# Designing a minibinder against a glycerophosphodiester phosphodiesterase

A phenylalanine sits on a short β-strand of this target, with a histidine-bearing loop and a helix nearby. The protein is a glycerophosphodiester phosphodiesterase from Gammaproteobacteria, possibly just one domain of it, and the binder is a 68-residue miniprotein. All structures and binding outcomes here are computer predictions, with no experiment behind them.

Target sequence: MQMGIGPDYHMLIEETSQPGNIKLTGMVQDAQQNKLVVHPYTVRSDKLPEYTPDVNQLYDALYNKAGVNGLFTDFPDKAVKFLNKE

Starting binder: MKKYIIMSPDPKNLDGFTVSLYDPATGTTKTGHAKTLEEALELARKLIRDNLSPDDPDGRFAFQVPKR

That phenylalanine is the target's Phe72. The starting binder lays its fourth strand alongside, with Phe63 and Val65 making backbone hydrogen bonds to the target's Thr73 and Leu71. The binder's helix meets the target helix carrying Pro76, Asp77, Val80 and Asn84. Every mutation is in the binder, and each mutant is made from, and compared with, the best design so far.

## Around the strand pairing

What happens with E38P/K67R? The mutant is predicted to bind worse and is set aside. In the binder's helix, Glu38 hydrogen-bonds to the target's Asn84. Lys67, in the loop after the fourth strand, lies against the target's Tyr63 and hydrogen-bonds to its backbone, to Asn64 and to the backbone of Asn69. The mutant cannot be placed reliably, so its contacts are unknown. Proline may disturb the helix, or arginine may fit the lysine's place poorly.

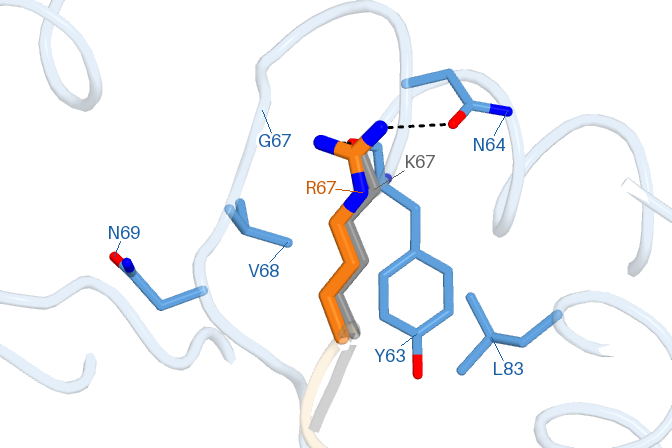
K67R near the target's Tyr63, Asn64 and Asn69, with the old side chain in gray, the new one in orange and target residues in blue. Here and below, any dashes link polar atoms that lie close in one sampled model; the text counts only contacts that most of the models share.

How does F63S/K67H fare? It is expected to be a much weaker binder, again with no trustworthy pose. The binder's Phe63 rests its ring on the target's Pro76, and serine offers little nonpolar surface in its place. Histidine, meanwhile, lacks the reach of lysine. Either loss could be responsible, and the starting design stays.

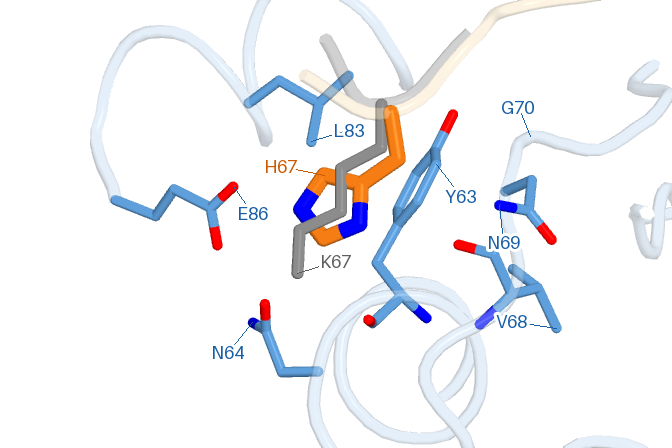
K67H beside the target's Tyr63, Asn64 and Asn69.

What about Q64L alone? It is predicted to bind far better and becomes the best design so far. Gln64, on the fourth strand, touches the target's His39 and Phe72 and hydrogen-bonds to the histidine. Leucine gives up that bond, stays against both rings and adds the target's Leu71. Covering this patch with a nonpolar side chain seems to be worth more than the polar contact.

The rest of the interface shifts too. The binder's Met7, Phe17 and Leu37 pick up the target's Pro76, Val80 and Asp77, respectively, while Glu38 lets go of Asn84 and Leu41 of Asp77.

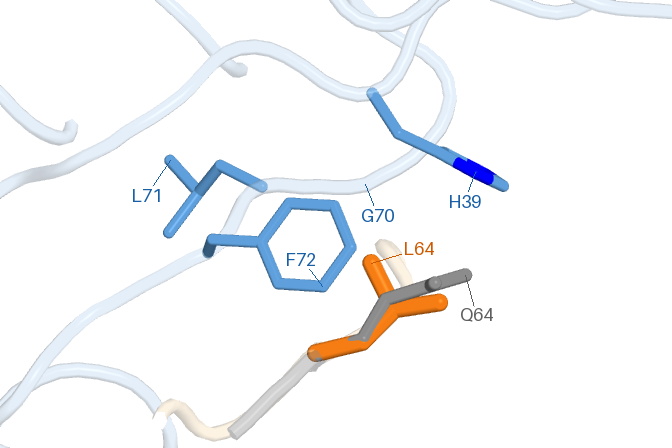
Q64L among the target's His39, Gly70, Leu71 and Phe72.

## Facing the target's helix

What does L37M/F63E do? It is computed to be strongly unfavorable and is dropped. Leu37, in the binder's helix, leans on the target's Asp77, Val80 and Lys81, and methionine is a longer, more flexible substitute. Glutamate puts a charge where a ring met the target's Pro76, not far from the acidic Asp77. That makes it the likelier culprit, though the two changes come together and there is no dependable pose to inspect.

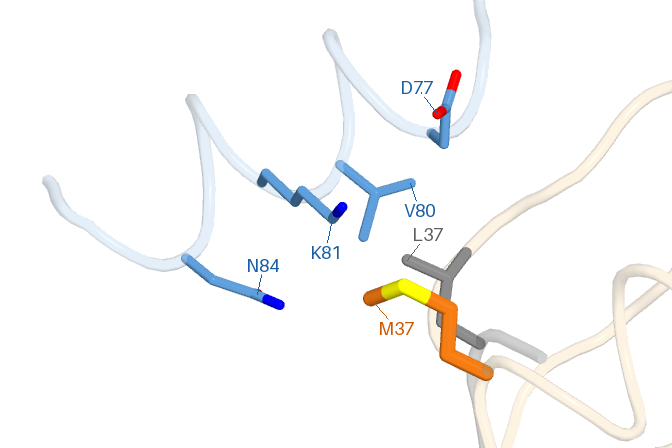
L37M laid onto the earlier design's pose, near the target's Asp77, Val80, Lys81 and Asn84.

And F17W/T18I, on the binder's second strand? The pair underperforms in silico and is not kept. Tryptophan meets the target's Val80 just as phenylalanine does, and neither threonine nor isoleucine at position 18 makes lasting contact with the target. The contacts leave the decline unexplained.

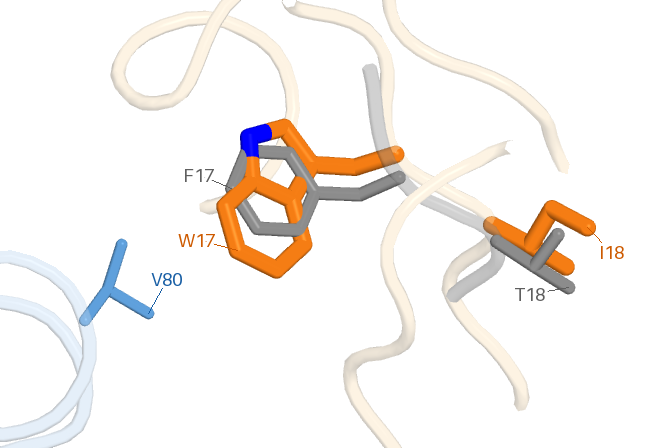
F17W/T18I with the target's Val80.

Where does L37A/P66I lead? It is predicted to stabilize the complex, and both mutations are carried forward. Alanine gives up the leucine's packing against the target's Asp77, Val80 and Lys81, and only grazes Val80 and Asn84. On the fourth strand, isoleucine is as peripheral as proline, brushing the target's His39, Asn69, Gly70 and Leu83.

Elsewhere, the binder's Met7 moves from the target's Pro76 to Val80, Leu41 regains Asp77, and Lys67 reaches Leu83. A smaller residue may let the helices settle together, or losing the proline may relax the strand. This mutant cannot separate the two ideas.

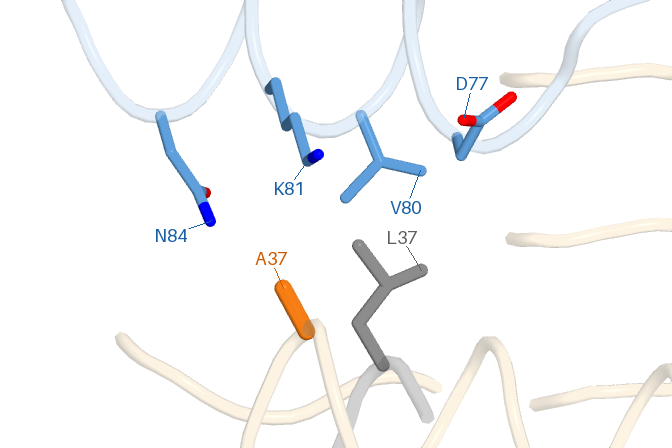
L37A facing the target's Asp77, Val80, Lys81 and Asn84.

## The patch around His39 and Phe72

How does A37V/L64A compare? It is predicted to bind much worse and is discarded. The binder's Leu64 spans the target's His39, Gly70, Leu71 and Phe72, whereas alanine reaches only Phe72. Val37 makes fuller contact with the target's Val80 and Asn84, and the binder's Val65 and Ile66 gain Val80 and His39, but Leu41 loses Pro76. The uncovered patch at position 64 is the probable cost, although the valine may contribute.

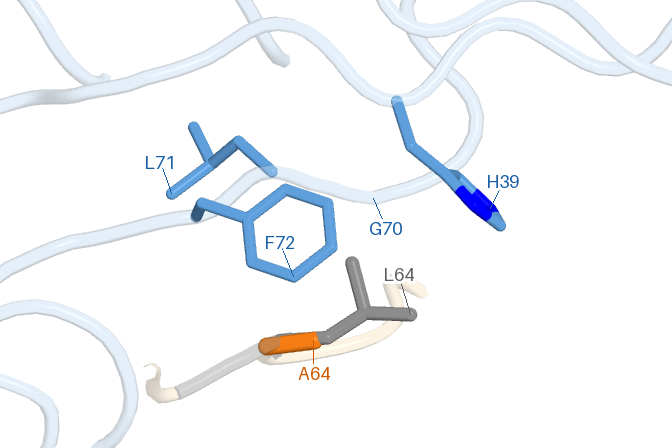
L64A opposite the target's His39, Gly70, Leu71 and Phe72.

What follows from L64P/I66L? The pair is predicted to destabilize the complex severely and is rejected, with no reliable pose. Proline removes the leucine that covers the His39 and Phe72 patch, and it probably distorts the binder's strand between the residues that pair with the target. The swap at the lightly engaged position 66 looks milder, but its share is unknown.

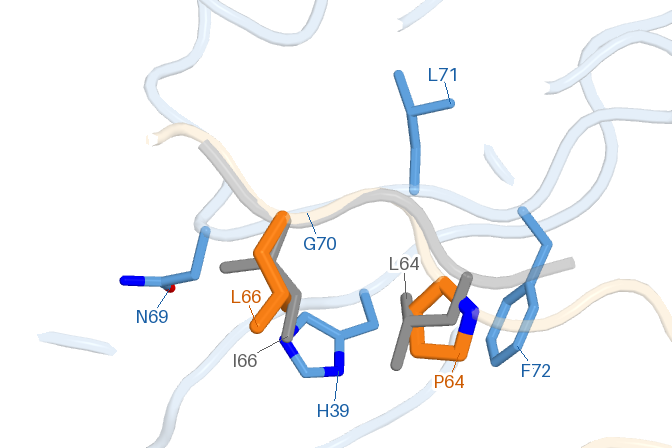
L64P/I66L near the target's His39 and its stretch from Asn69 to Phe72.

Does L41I/L64F change the picture? Predicted binding is about the same, so both leucines stay. Phe64 touches the same target residues as Leu64. In the binder's helix, Ile41 keeps the target's Pro76 and Asp77 and adds Val80. The binder's Asp15 and Phe17 also reach the target's Asn84, and Ala37 closes on Val80, all without net benefit. Position 64 appears to accept an aromatic ring as well as a branched chain.

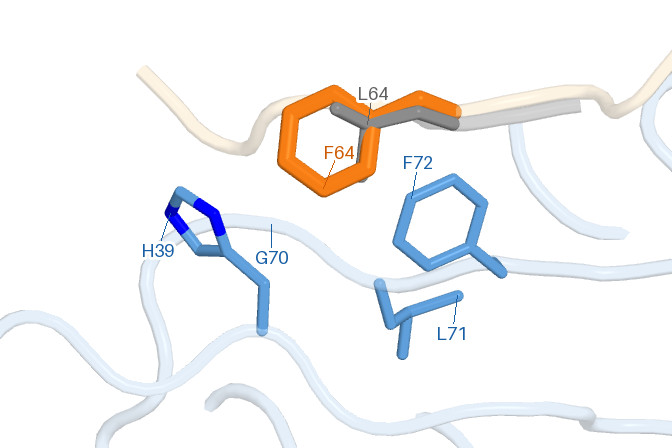
L64F against the target's His39, Gly70, Leu71 and Phe72.

What is the effect of Y4F? It is computed to be neutral, and tyrosine remains. From the binder's first strand, either ring sits against the target's Phe72, which suggests that the hydroxyl adds little.

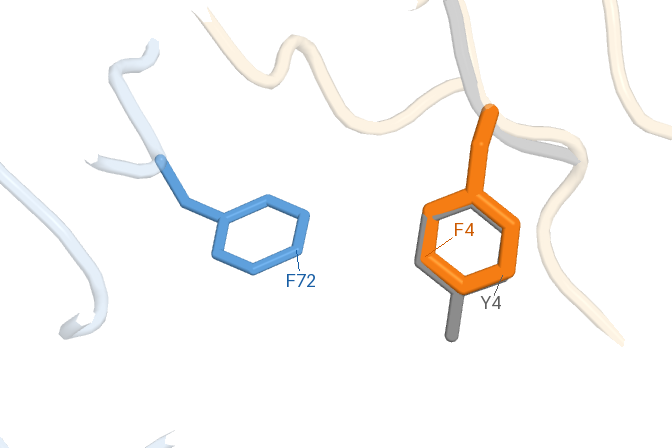
Y4F next to the target's Phe72.

## The contacts around Val80

How about M7L/I66K? The mutant performs about equally in silico and is not adopted. Met7, on the first strand, rests against the target's Val80, while leucine only skims Val80 and Pro76. Lys66 brushes the same target residues as isoleucine, so this marginal position seems to tolerate a charge.

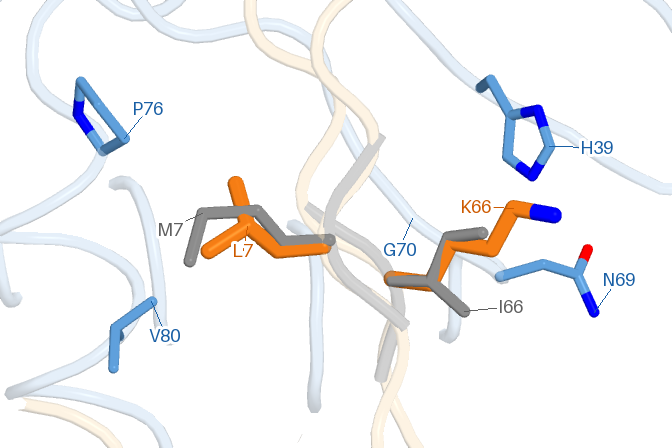
M7L/I66K with the target's His39, Asn69, Gly70, Pro76 and Val80.

What comes of M7I/F17W? It is expected to be a stronger binder and becomes the best design so far. Both positions touch the target's Val80 before and after. The binder's Ala37 now sits against the target's Asn84, and Leu41 shifts from Pro76 to Val80. A β-branched isoleucine and a broad indole may enclose the valine more snugly. Yet F17W is also part of the unfavorable F17W/T18I, so tryptophan cannot take the credit by itself.

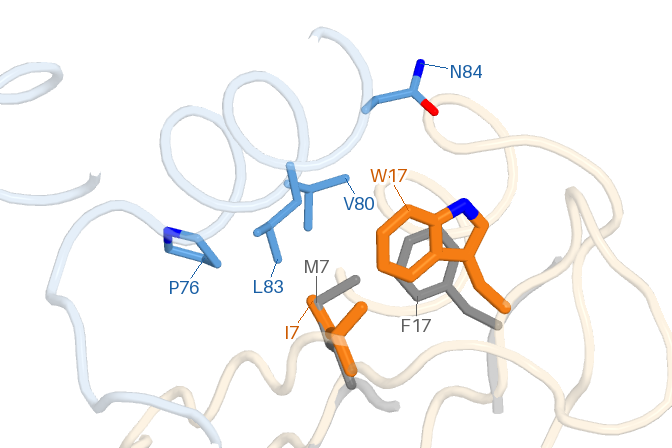
M7I/F17W around the target's Pro76, Val80, Leu83 and Asn84.

## The rim and its neighbors

Does E38D/A62R make a difference? The prediction hardly moves, and neither mutation is kept. The binder's Glu38 has no persistent target contact by now, and aspartate finds none. On the fourth strand, Arg62 touches the target's Phe72 as alanine does, so the longer side chain seems to add little.

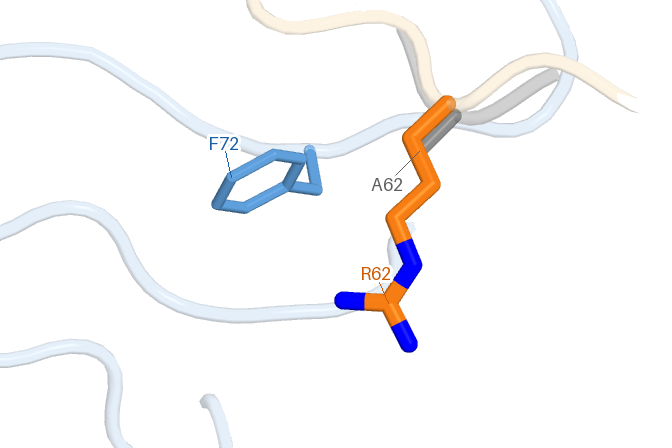
A62R beside the target's Phe72.

What does K67Y do by itself? It is predicted to bind worse, so lysine stays. Tyrosine still lies against the target's Tyr63 and Leu83 and keeps the backbone pairing with Asn69, but the hydrogen bond to the backbone of Tyr63 disappears. Lysine probably suits this spot because its slender chain packs while its amine reaches a carbonyl. That would also fit the earlier arginine and histidine mutants, though each carries a second change.

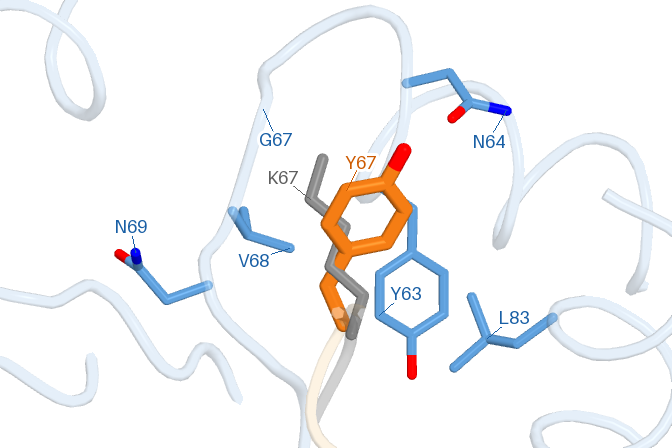
K67Y near the target's Tyr63, Asn69 and Leu83.

How does I7E/L41N turn out? It is computed to be unfavorable and is set aside. Glu7 loses the isoleucine's contact with the target's Val80. Asn41 still touches the target's Asp77 and Val80, but offers an amide where leucine offered hydrocarbon. The binder's Trp17 gains the target's Asn84, yet the more polar surroundings of Val80 plausibly cost more.

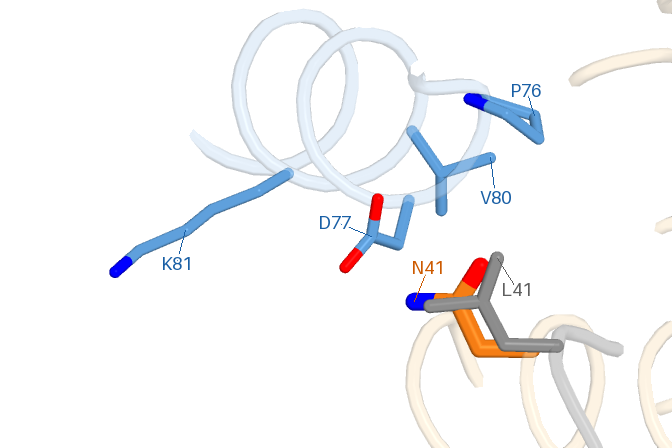
L41N facing the target's Pro76, Asp77, Val80 and Lys81.

What happens with L41A/L64Q? This mutant underperforms in silico and is dropped. Gln64 restores the hydrogen bond to the target's His39 and still touches Phe72, but leaves Leu71. Ala41 keeps the target's Asp77 and loses Val80. The binder's Ala62 also slips off Phe72, while Ala37 and Val65 gain Val80 and Trp17 gains Leu83. The result agrees with the earlier preference for leucine at 64, though the smaller residue at 41 may share the blame.

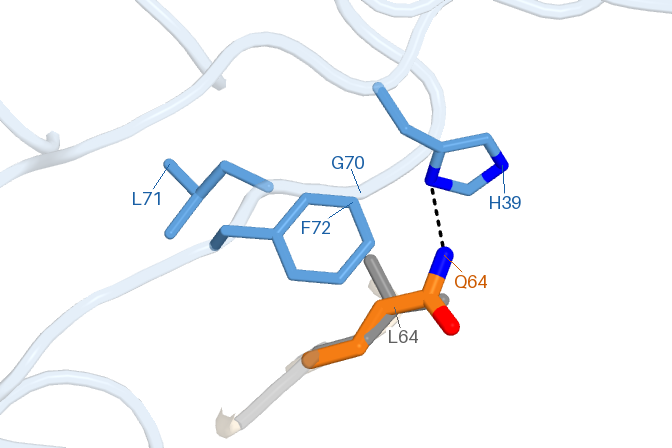
L64Q among the target's His39, Gly70, Leu71 and Phe72.

And R60N/A62R? Predicted binding is essentially unchanged, and the design stays as it is. Position 60, in a binder loop, makes no sustained target contact with either residue. Arg62 again takes over the alanine's contact with the target's Phe72 to no apparent advantage.

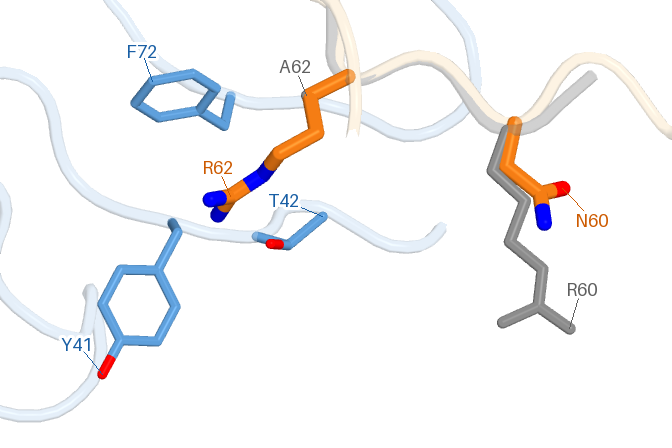
R60N/A62R near the target's Tyr41, Thr42 and Phe72.

## What this target wants from a binder

The best design overall carries M7I/F17W/L37A/Q64L/P66I. It is predicted to bind far better than the starting design, with a confidently modelled interface.

Final binder: MKKYIIISPDPKNLDGWTVSLYDPATGTTKTGHAKTAEEALELARKLIRDNLSPDDPDGRFAFLVIKR

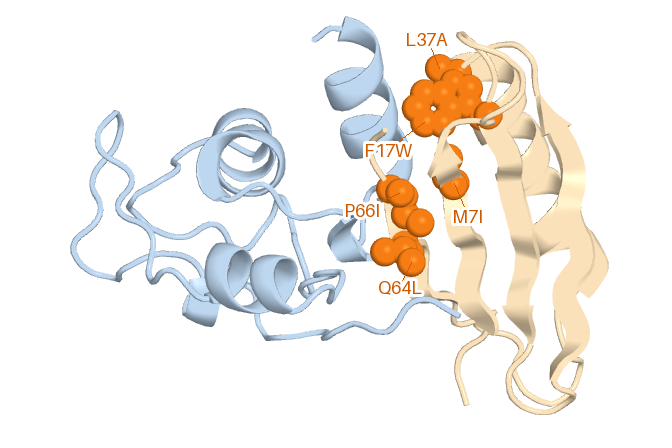
The final complex, with the target in pale blue, the binder in pale orange and the side chains that differ from the start as orange spheres.

The predictions favor an intact fourth strand, with the binder's Phe63 and Val65 paired to the target's Thr73 and Leu71 and their nonpolar side chains against Pro76. The clearest preference is at binder position 64, where a sizeable hydrophobic residue covers the target's His39, Leu71 and Phe72. Leucine is favored, and phenylalanine appears acceptable. Lysine is preferred at 67, where it both packs against the target's Tyr63 and hydrogen-bonds to its backbone.

Around the target's Val80, the predictions favor nonpolar side chains at binder positions 7, 17 and 41, with a small alanine nearby at 37, though these choices are only tested in combination. Either tyrosine or phenylalanine serves at 4, and positions 60, 62 and 66 look permissive.

The changes to avoid, judging mostly from paired mutations, are proline at 38 or 64, a small or polar residue at 41, 63 or 64, a charge at 7, and replacing Lys67.